# Reading the interface between an antibody Fv and a PilZ domain protein

The starting design is an antibody Fv set against the strands and adjoining loops of a PilZ domain-containing protein from Gammaproteobacteria. Every structure and outcome here is computed, so each effect on binding is a plausible prediction rather than a measurement.

Target sequence: MRQHSRFSFRHISSIQVTNRLNGEPMGYVADLSLGGLRLVAKQPLAVGGCYEMVLHVPGHGERVRQIEAVVICQWSRKDSRRDSFEMGFALDRPSAEFTAMVAEQLPRRRKVY

Starting design: VH: QVQLQESGPGLVKPSETLSLTCTVSGFPISKSAWHWVRQAPGKGLEWLGVIDIRGNPIYNTPFTSRLTISVDTSKNQFSLKLSSVTAADTAVYYCARLYTATLGHWGQGTLVTVSS VL: EIVLTQSPDFQSVTPKEKVTITCRASQSVLNSLHWYQQKPDQSPKLLIKHATTLESGIPSRFSGSGSGTDFTLTINSLEAEDAATYYCQQNYSVYITFGQGTKLEIK

Backbone model:
């Protein structure tokens, strides 16, 4: 068993995403990296589409941080078991705020007790 | 420098399968999404489909039963097969690369004529 | 299917005049609308991305405006080399569509 973890995976899955231009929900984050994210949604987005996302990241206490990212859809796959779509995105341009957020969400050694 | 070049037979008989290959140079094919677009003589552009970075194709609705797009990573190529062709499939066929969220790199195009 | 309707279908223009071409989408595409130029016997060339952003290497006489359903491509001082067919294209939908094209000719 790994000796650390209480937060990294669960915190990522709690990140909701909205479209900055119209405020509509886009899905939730399933995975993060320094260069992108993986999204799960009920509706597909276009491969090659460029999206202005607002990530609603749980912060200190009960605060929710809003982090903007401009991303390009790299791939899309339907998950027929869950009637949902899984999509991978790459950042269109660097974002220090996104990078810092990802560093906070990266796996840490778990303490299991 | 990314370059795309279409190749394949310029003449196809009705009811047969149109088969084209796009050879990509200067960029790994597994690192981008790739599109096929066609243009009938004197007509506008018609999008056929895309194959994404993971090899998942998406086809334009009229073509879902006849169109196959695939990738050969070892040859750095992607291909198009369109079955059961008719004269209406006569067109210049372009391959294109998704770059900067748009179709910024195009092949030169190849004319395919469907005629008996 | 998102239908893009361009206007006009063709236009004969004098050099140095201002030219506008419109594109109307059957539903909102936000800013996922792009403009291409195609000269005779050539592949399409990207001019404007995301409605308003000029592609690198494209002359500043080209500009784009609009959002949602109504978009305009403008050429502020037409040059002879701008004689071509122009297409709008959307990728808001998983299914990409193009407008029918606008052909510009020099008088």
């Amino acid at each position: 068993m790994r000796q650390h973890s209480r937060f990294s995976f669960r915190h990522i899955s709690s990140i909701q995403v909205t479209n900055r231009l119209n405020g509509e929900p886009m899905g939730y984050v399933a995975d993060l990296s320094l260069g992108g994210l993986r999204l799960v949604a009920k509706q597909p987005l276009a491969v090659g589409g460029c999206y202005e996302m607002v990530l609603h990241v749980p912060g200190h206490g009960e605060r929710v941080r809003q982090i903007e990212a401009v991303v390009i859809c790299q791939w899309s796959r339907k998950d027929s078991r869950r009637d949902s779509f899984e999509m991978g995105f790459a950042l269109d341009r660097p974002s220090a705020e996104f990078t810092a957020m990802v560093a906070e969400q990266l796996p840490r050694r778990r303490k299991v007790y | 420098q990314v370059q795309l070049q279409e190749s394949g037979p310029g003449l196809v008989k009705p009811s047969e399968t149109l088969s084209l290959t796009c050879t990509v140079s200067g960029f790994p094919i597994s690192k981008s999404a790739w599109h096929w677009v066609r243009q009938a003589p004197g007509k506008g552009l018609e999008w056929l489909g895309v194959i994404d970075i993971r090899g998942n194709p998406i086809y334009n609705t009229p073509f879902t039963s006849r169109l196959t797009i695939s990738v050969d990573t070892s040859k750095n190529q992607f291909s198009l097969k369109l079955s059961s062709v008719t004269a209406a499939d006569t067109a210049v066929y372009y391959c294109a690369r998704l770059y900067t969220a748009t179709l910024g790199h195009w092949g030169q195009g190849t004319l395919v004529t469907v005629s008996s | 299917e998102i239908v893009l309707t361009q206007s006009p279908d063709f236009q004969s223009v004098t050099p140095k005049e201002k030219v506008t071409i419109t594109c109307r989408a059957s539903q909102s595409v936000l800013n996922s609308l792009h403009w291409y130029q195609q000269k005779p016997d050539q592949s399409p060339k990207l001019l404007i991305k995301h409605a308003t952003t000029l592609e690198s290497g494209i002359p500043s006489r080209f500009s784009g405006s609009g959002s949602g359903t109504d978009f305009t491509l403008t050429i502020n001082s037409l040059e002879a080399e701008d004689a071509a067919t122009y297409y709008c294209q959307q990728n808001y939908s998983v299914y990409i569509t193009f407008g029918q094209g606008t052909k510009l000719e020099i008088k």

Numbering runs sequentially along each chain. In CDR-H2, VH D52, I53 and R54 gather around target W75, while in CDR-H3, VH L98 rests on target G48 and VH A101 on target I72. VL L30 meets target L21, VL H50 meets target C50, and VL V94 lies against target P44 and L45. VL N91 hydrogen-bonds to the backbone of target G48.

## 1. VH A33->P

With VH A33->P in CDR-H1, the design scores below the start. The alanine only grazes target V47, and the proline design has no reliable pose, so the contacts do not explain the drop.

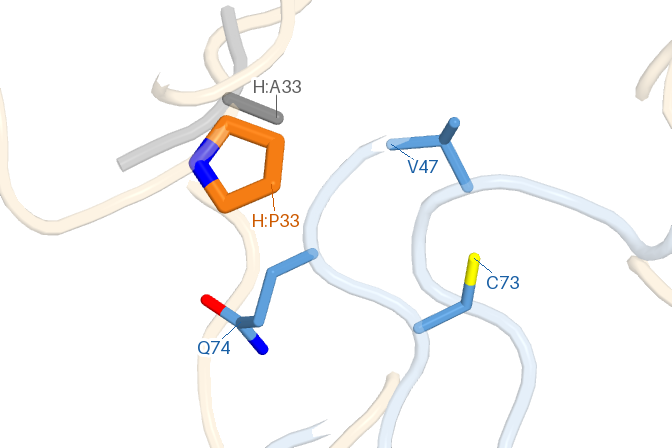
VH A33->P beside target V47, C73 and Q74, with the old side chain gray, the new one orange and target residues blue. These views use one predicted model apiece and draw its polar contacts as dashes; some don't hold up in repeat predictions, and the text doesn't count them.

## 2. VH D52->L

VH D52->L scores far below the start. The aspartate lies against target V47 and W75 and hydrogen-bonds to the backbone of target S76. Leucine is similar in size but its side chain cannot make that bond, which may be why the Fv is no longer placed with confidence.

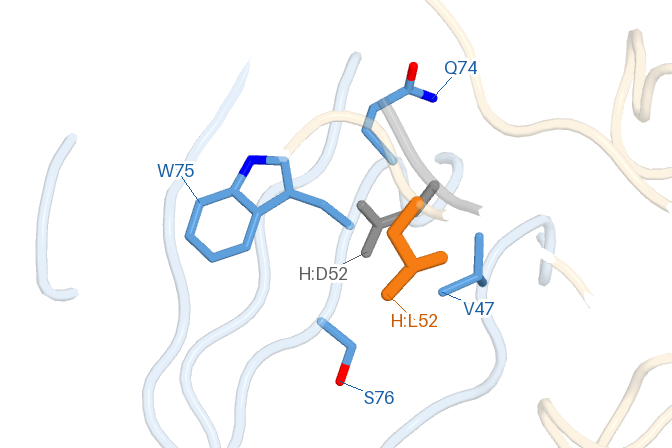
VH D52->L, laid onto the earlier pose, with target V47, Q74, W75 and S76.

## 3. VH R54->F

The design carrying VH R54->F scores far below the start. Arginine lies against target W75, where its positive charge could interact favorably with the indole ring. Phenylalanine offers a rigid, neutral ring instead, and no dependable pose emerges, suggesting that charge or flexibility matters here.

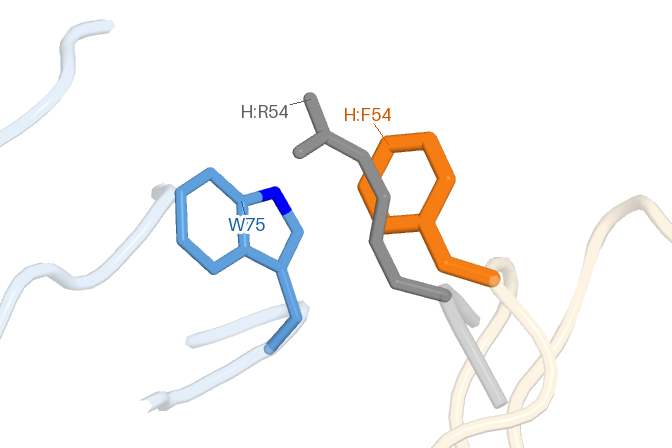
VH R54->F next to target W75.

## 4. VH A101->S

VH A101->S scores far below the start. The alanine methyl touches target I72, and a hydroxyl may be unwelcome at that nonpolar contact. The serine design's placement is too uncertain to confirm this.

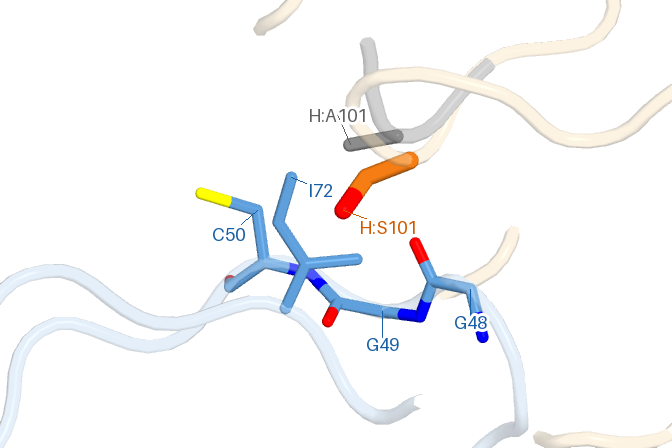
VH A101->S, laid onto the earlier pose, with target G48, G49, C50 and I72.

## 5. VL N31->V

In CDR-L1, VL N31->V scores far below the start. The asparagine only brushes target L21 and E52, and the valine design has no trustworthy pose. Such light contacts do not account for so large a loss.

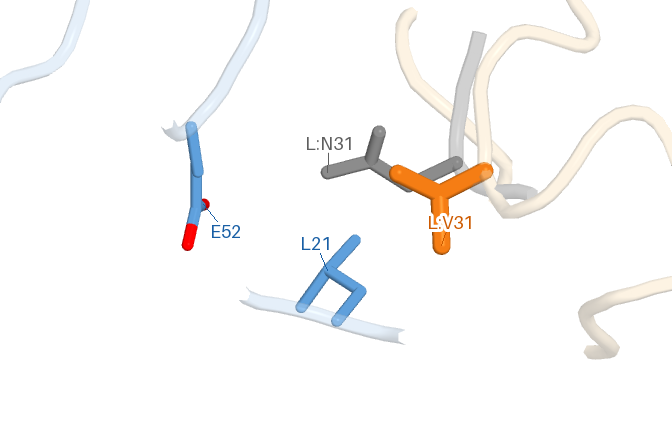
VL N31->V near target L21 and E52.

## 6. VH D52->N

With VH D52->N, the design scores far below the start. Asparagine keeps roughly the shape that fits against target V47 and W75, yet the pose becomes uncertain. I would infer that the charged carboxylate is the better partner for the backbone of target S76.

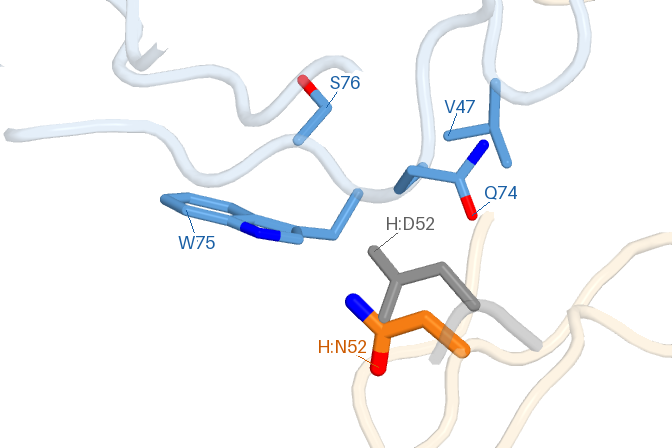
VH D52->N, laid onto the earlier pose, with target V47, Q74, W75 and S76.

## 7. VL N91->T

The CDR-L3 edit VL N91->T scores far below the start, which remains the best design so far. The asparagine hydrogen-bonds to the backbone of target G48. Threonine is shorter and branched and probably cannot reach as far, though there is no reliable pose to inspect.

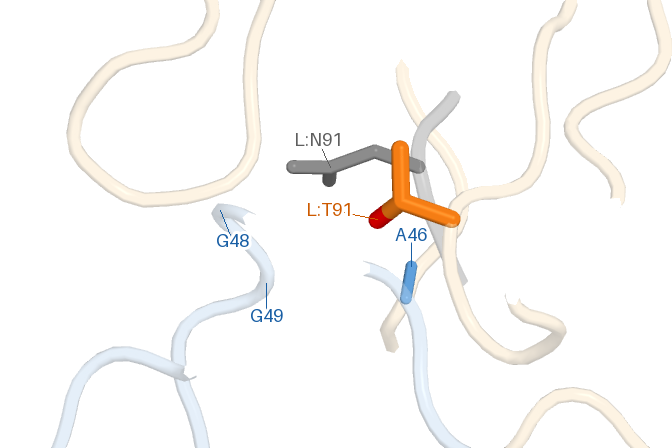
VL N91->T beside target A46, G48 and G49.

## 8. VH L98->N

VH L98->N scores far above the start and is carried forward. Leucine simply rests on target G48, whereas asparagine keeps that contact and adds a hydrogen bond to its backbone. Glycine leaves its main chain accessible, so an amide plausibly suits this spot better than a hydrocarbon.

Elsewhere, VH I53 gains a backbone-to-backbone hydrogen bond with target Q74, and VH A101 loses contact with target I72. The Fv appears to settle a little differently.

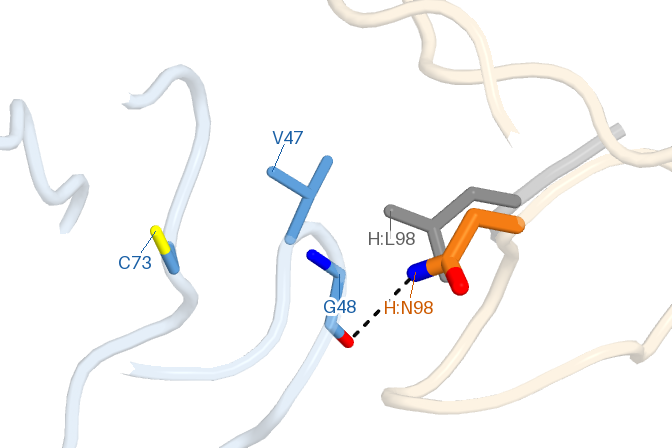
VH L98->N with target V47, G48 and C73.

## 9. VH N98->Q

Lengthening the amide with VH N98->Q gives a design that scores below the best design so far. Glutamine still touches target G48 and bonds to its backbone, but the backbone bond between VH I53 and target Q74 disappears. The extra methylene may nudge CDR-H2 out of position. Asparagine stays.

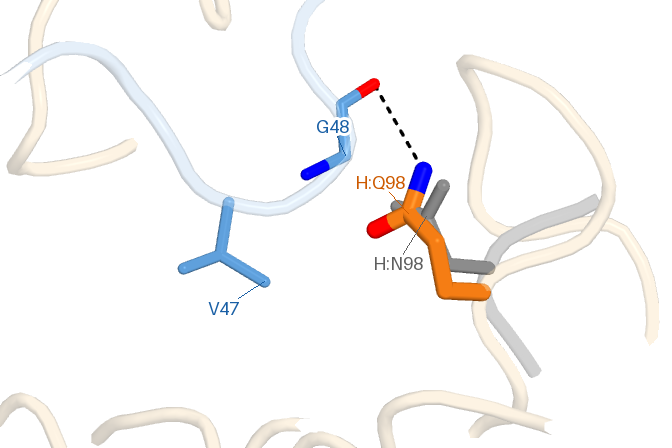
VH N98->Q beside target V47 and G48.

## 10. VH D52->E

VH D52->E scores far below the best design so far. Glutamate keeps the charge but probably overshoots the backbone of target S76 or crowds target V47 and W75, and the complex has no convincing pose. Taken with leucine and asparagine, this suggests that the position needs both aspartate's charge and its length.

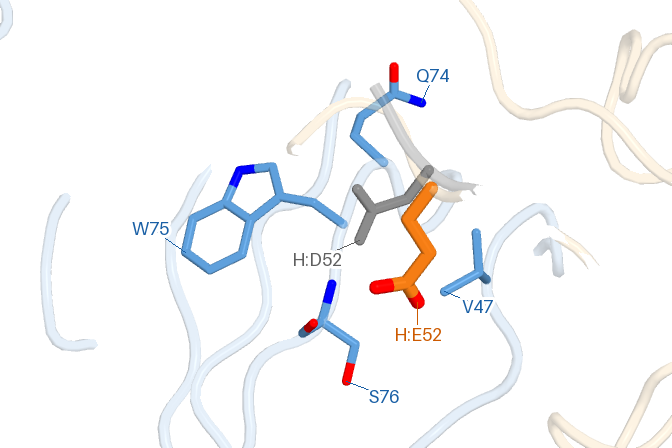
VH D52->E, laid onto the earlier pose, with target V47, Q74, W75 and S76.

## 11. VL L30->F

With VL L30->F, the design scores below the best design so far, so leucine is retained. Leucine by now touches target L21 and N22, and phenylalanine extends this to target N19. VL Y92 also gains a hydrogen bond to target N19, and the backbones of VL N91 and Y92 bond to target Y51. These gains leave the drop unexplained, a reminder that a busier interface need not be a better one.

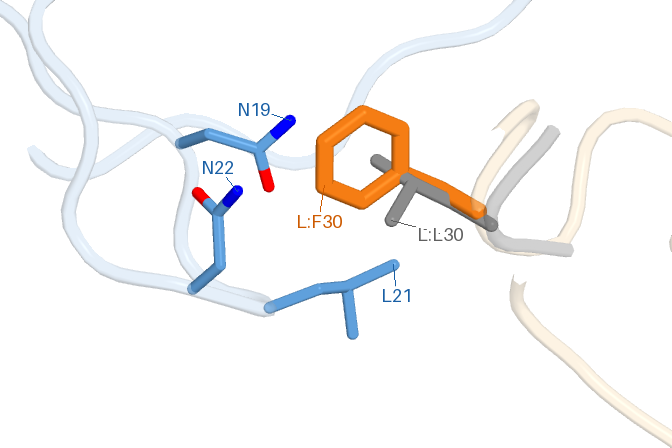
VL L30->F against target N19, L21 and N22.

## 12. VH T100->R

In CDR-H3, VH T100->R scores above the best design so far and is kept. Threonine makes no consistent contact with the target, while arginine forms a salt bridge with target D92. Its length and positive charge suit that acidic loop residue and probably explain the gain. The backbone of VL Y92 also picks up a hydrogen bond to target Y51.

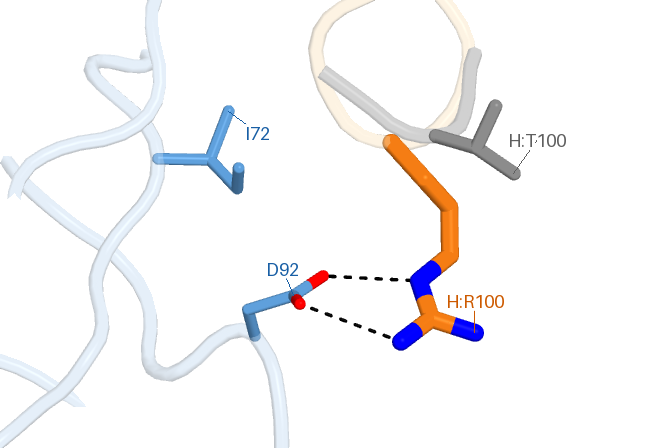
VH T100->R with target I72 and D92.

## 13. VH A101->S

Made now alongside VH N98 and R100, VH A101->S scores about level with the best design so far, and alanine stays. Both side chains rest on target C50. In design 4 the same edit replaced an alanine touching target I72, so the change of neighbor, or firmer anchoring nearby, may explain why a hydroxyl is now tolerated.

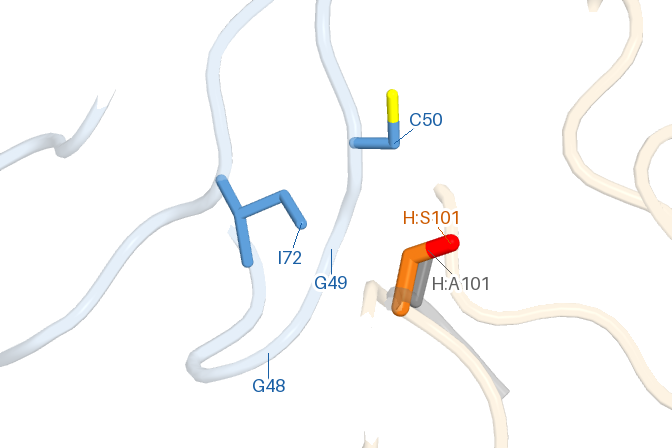
VH A101->S with target G48, G49, C50 and I72.

## 14. VH A33->P

On this same background, VH A33->P scores above the best design so far and is carried forward. Where alanine only skims target V47, the proline ring sits against it, adding nonpolar contact and perhaps stiffening CDR-H1. Since this edit scores below the start in design 1, its benefit presumably depends on how the Fv sits once CDR-H3 has changed.

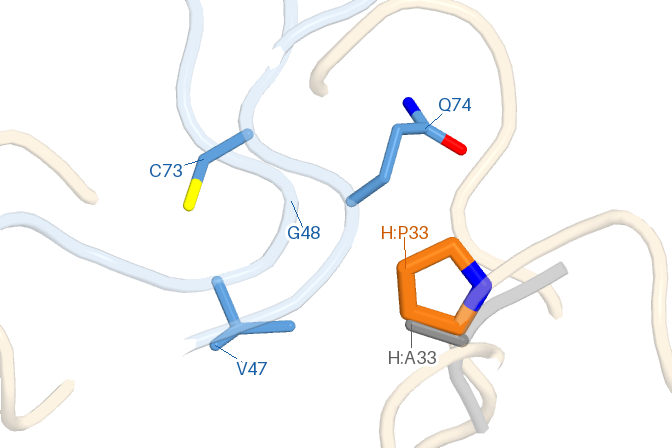
VH A33->P with target V47, G48, C73 and Q74.

## 15. VH N98->S

Shortening the side chain with VH N98->S gives a design that scores far below the best design so far. Serine hardly reaches target G48 and loses the hydrogen bond to its backbone, and the bond from VL Y92 to target Y51 goes too. Polarity alone seems insufficient: serine looks too short, glutamine too long, and leucine lacks the bonding group.

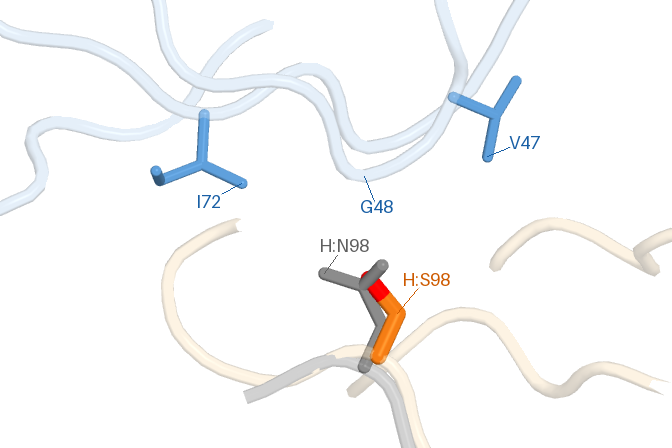
VH N98->S with target V47, G48 and I72.

## What this target wants from a binder

The best overall is design 14, which combines VH A33->P, L98->N and T100->R. It scores far above the start, and its interface is predicted with confidence.

Final design: VH: QVQLQESGPGLVKPSETLSLTCTVSGFPISKSPWHWVRQAPGKGLEWLGVIDIRGNPIYNTPFTSRLTISVDTSKNQFSLKLSSVTAADTAVYYCARNYRATLGHWGQGTLVTVSS VL: EIVLTQSPDFQSVTPKEKVTITCRASQSVLNSLHWYQQKPDQSPKLLIKHATTLESGIPSRFSGSGSGTDFTLTINSLEAEDAATYYCQQNYSVYITFGQGTKLEIK

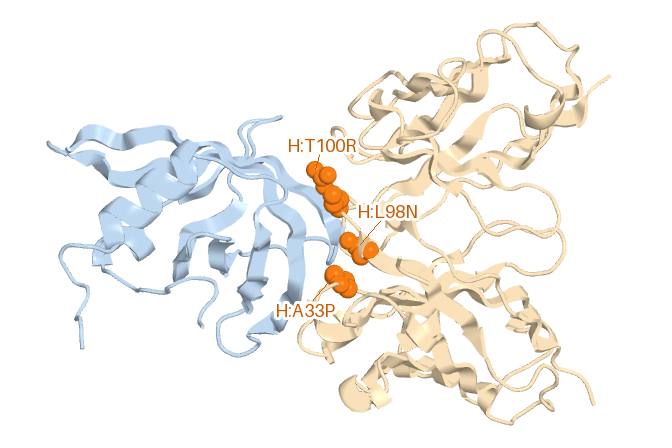
The whole final complex, with the target pale blue, the binder pale orange and side chains that differ from the start as orange spheres.

The predictions favor polar side chains of closely matched length where the target exposes its backbone: asparagine at VH 98 for target G48, and aspartate at VH 52 for target S76. They also favor arginine at VH 54 against target W75 and at VH 100 opposite target D92.

Around these anchors, the modelled fit is largely nonpolar. VH P33, V50 and I58 surround target V47, with proline favored only after the CDR-H3 edits. VH I53 pairs its backbone with that of target Q74, and VH A101 and VL H50 share target C50. VL L30 and N31 cover target L21, VL Y92 meets target Y51, and VL V94 lies on target P44 and L45.

The predictions argue against changing the length or bonding chemistry at VH 52 or 98, and against phenylalanine at VH 54 or VL 30. In the starting design they also disfavor valine at VL 31 and threonine at VL 91, so asparagine is the safer choice at both. Serine at VH 101 is at best neutral, which leaves the small, nonpolar alanine as the favored side chain there.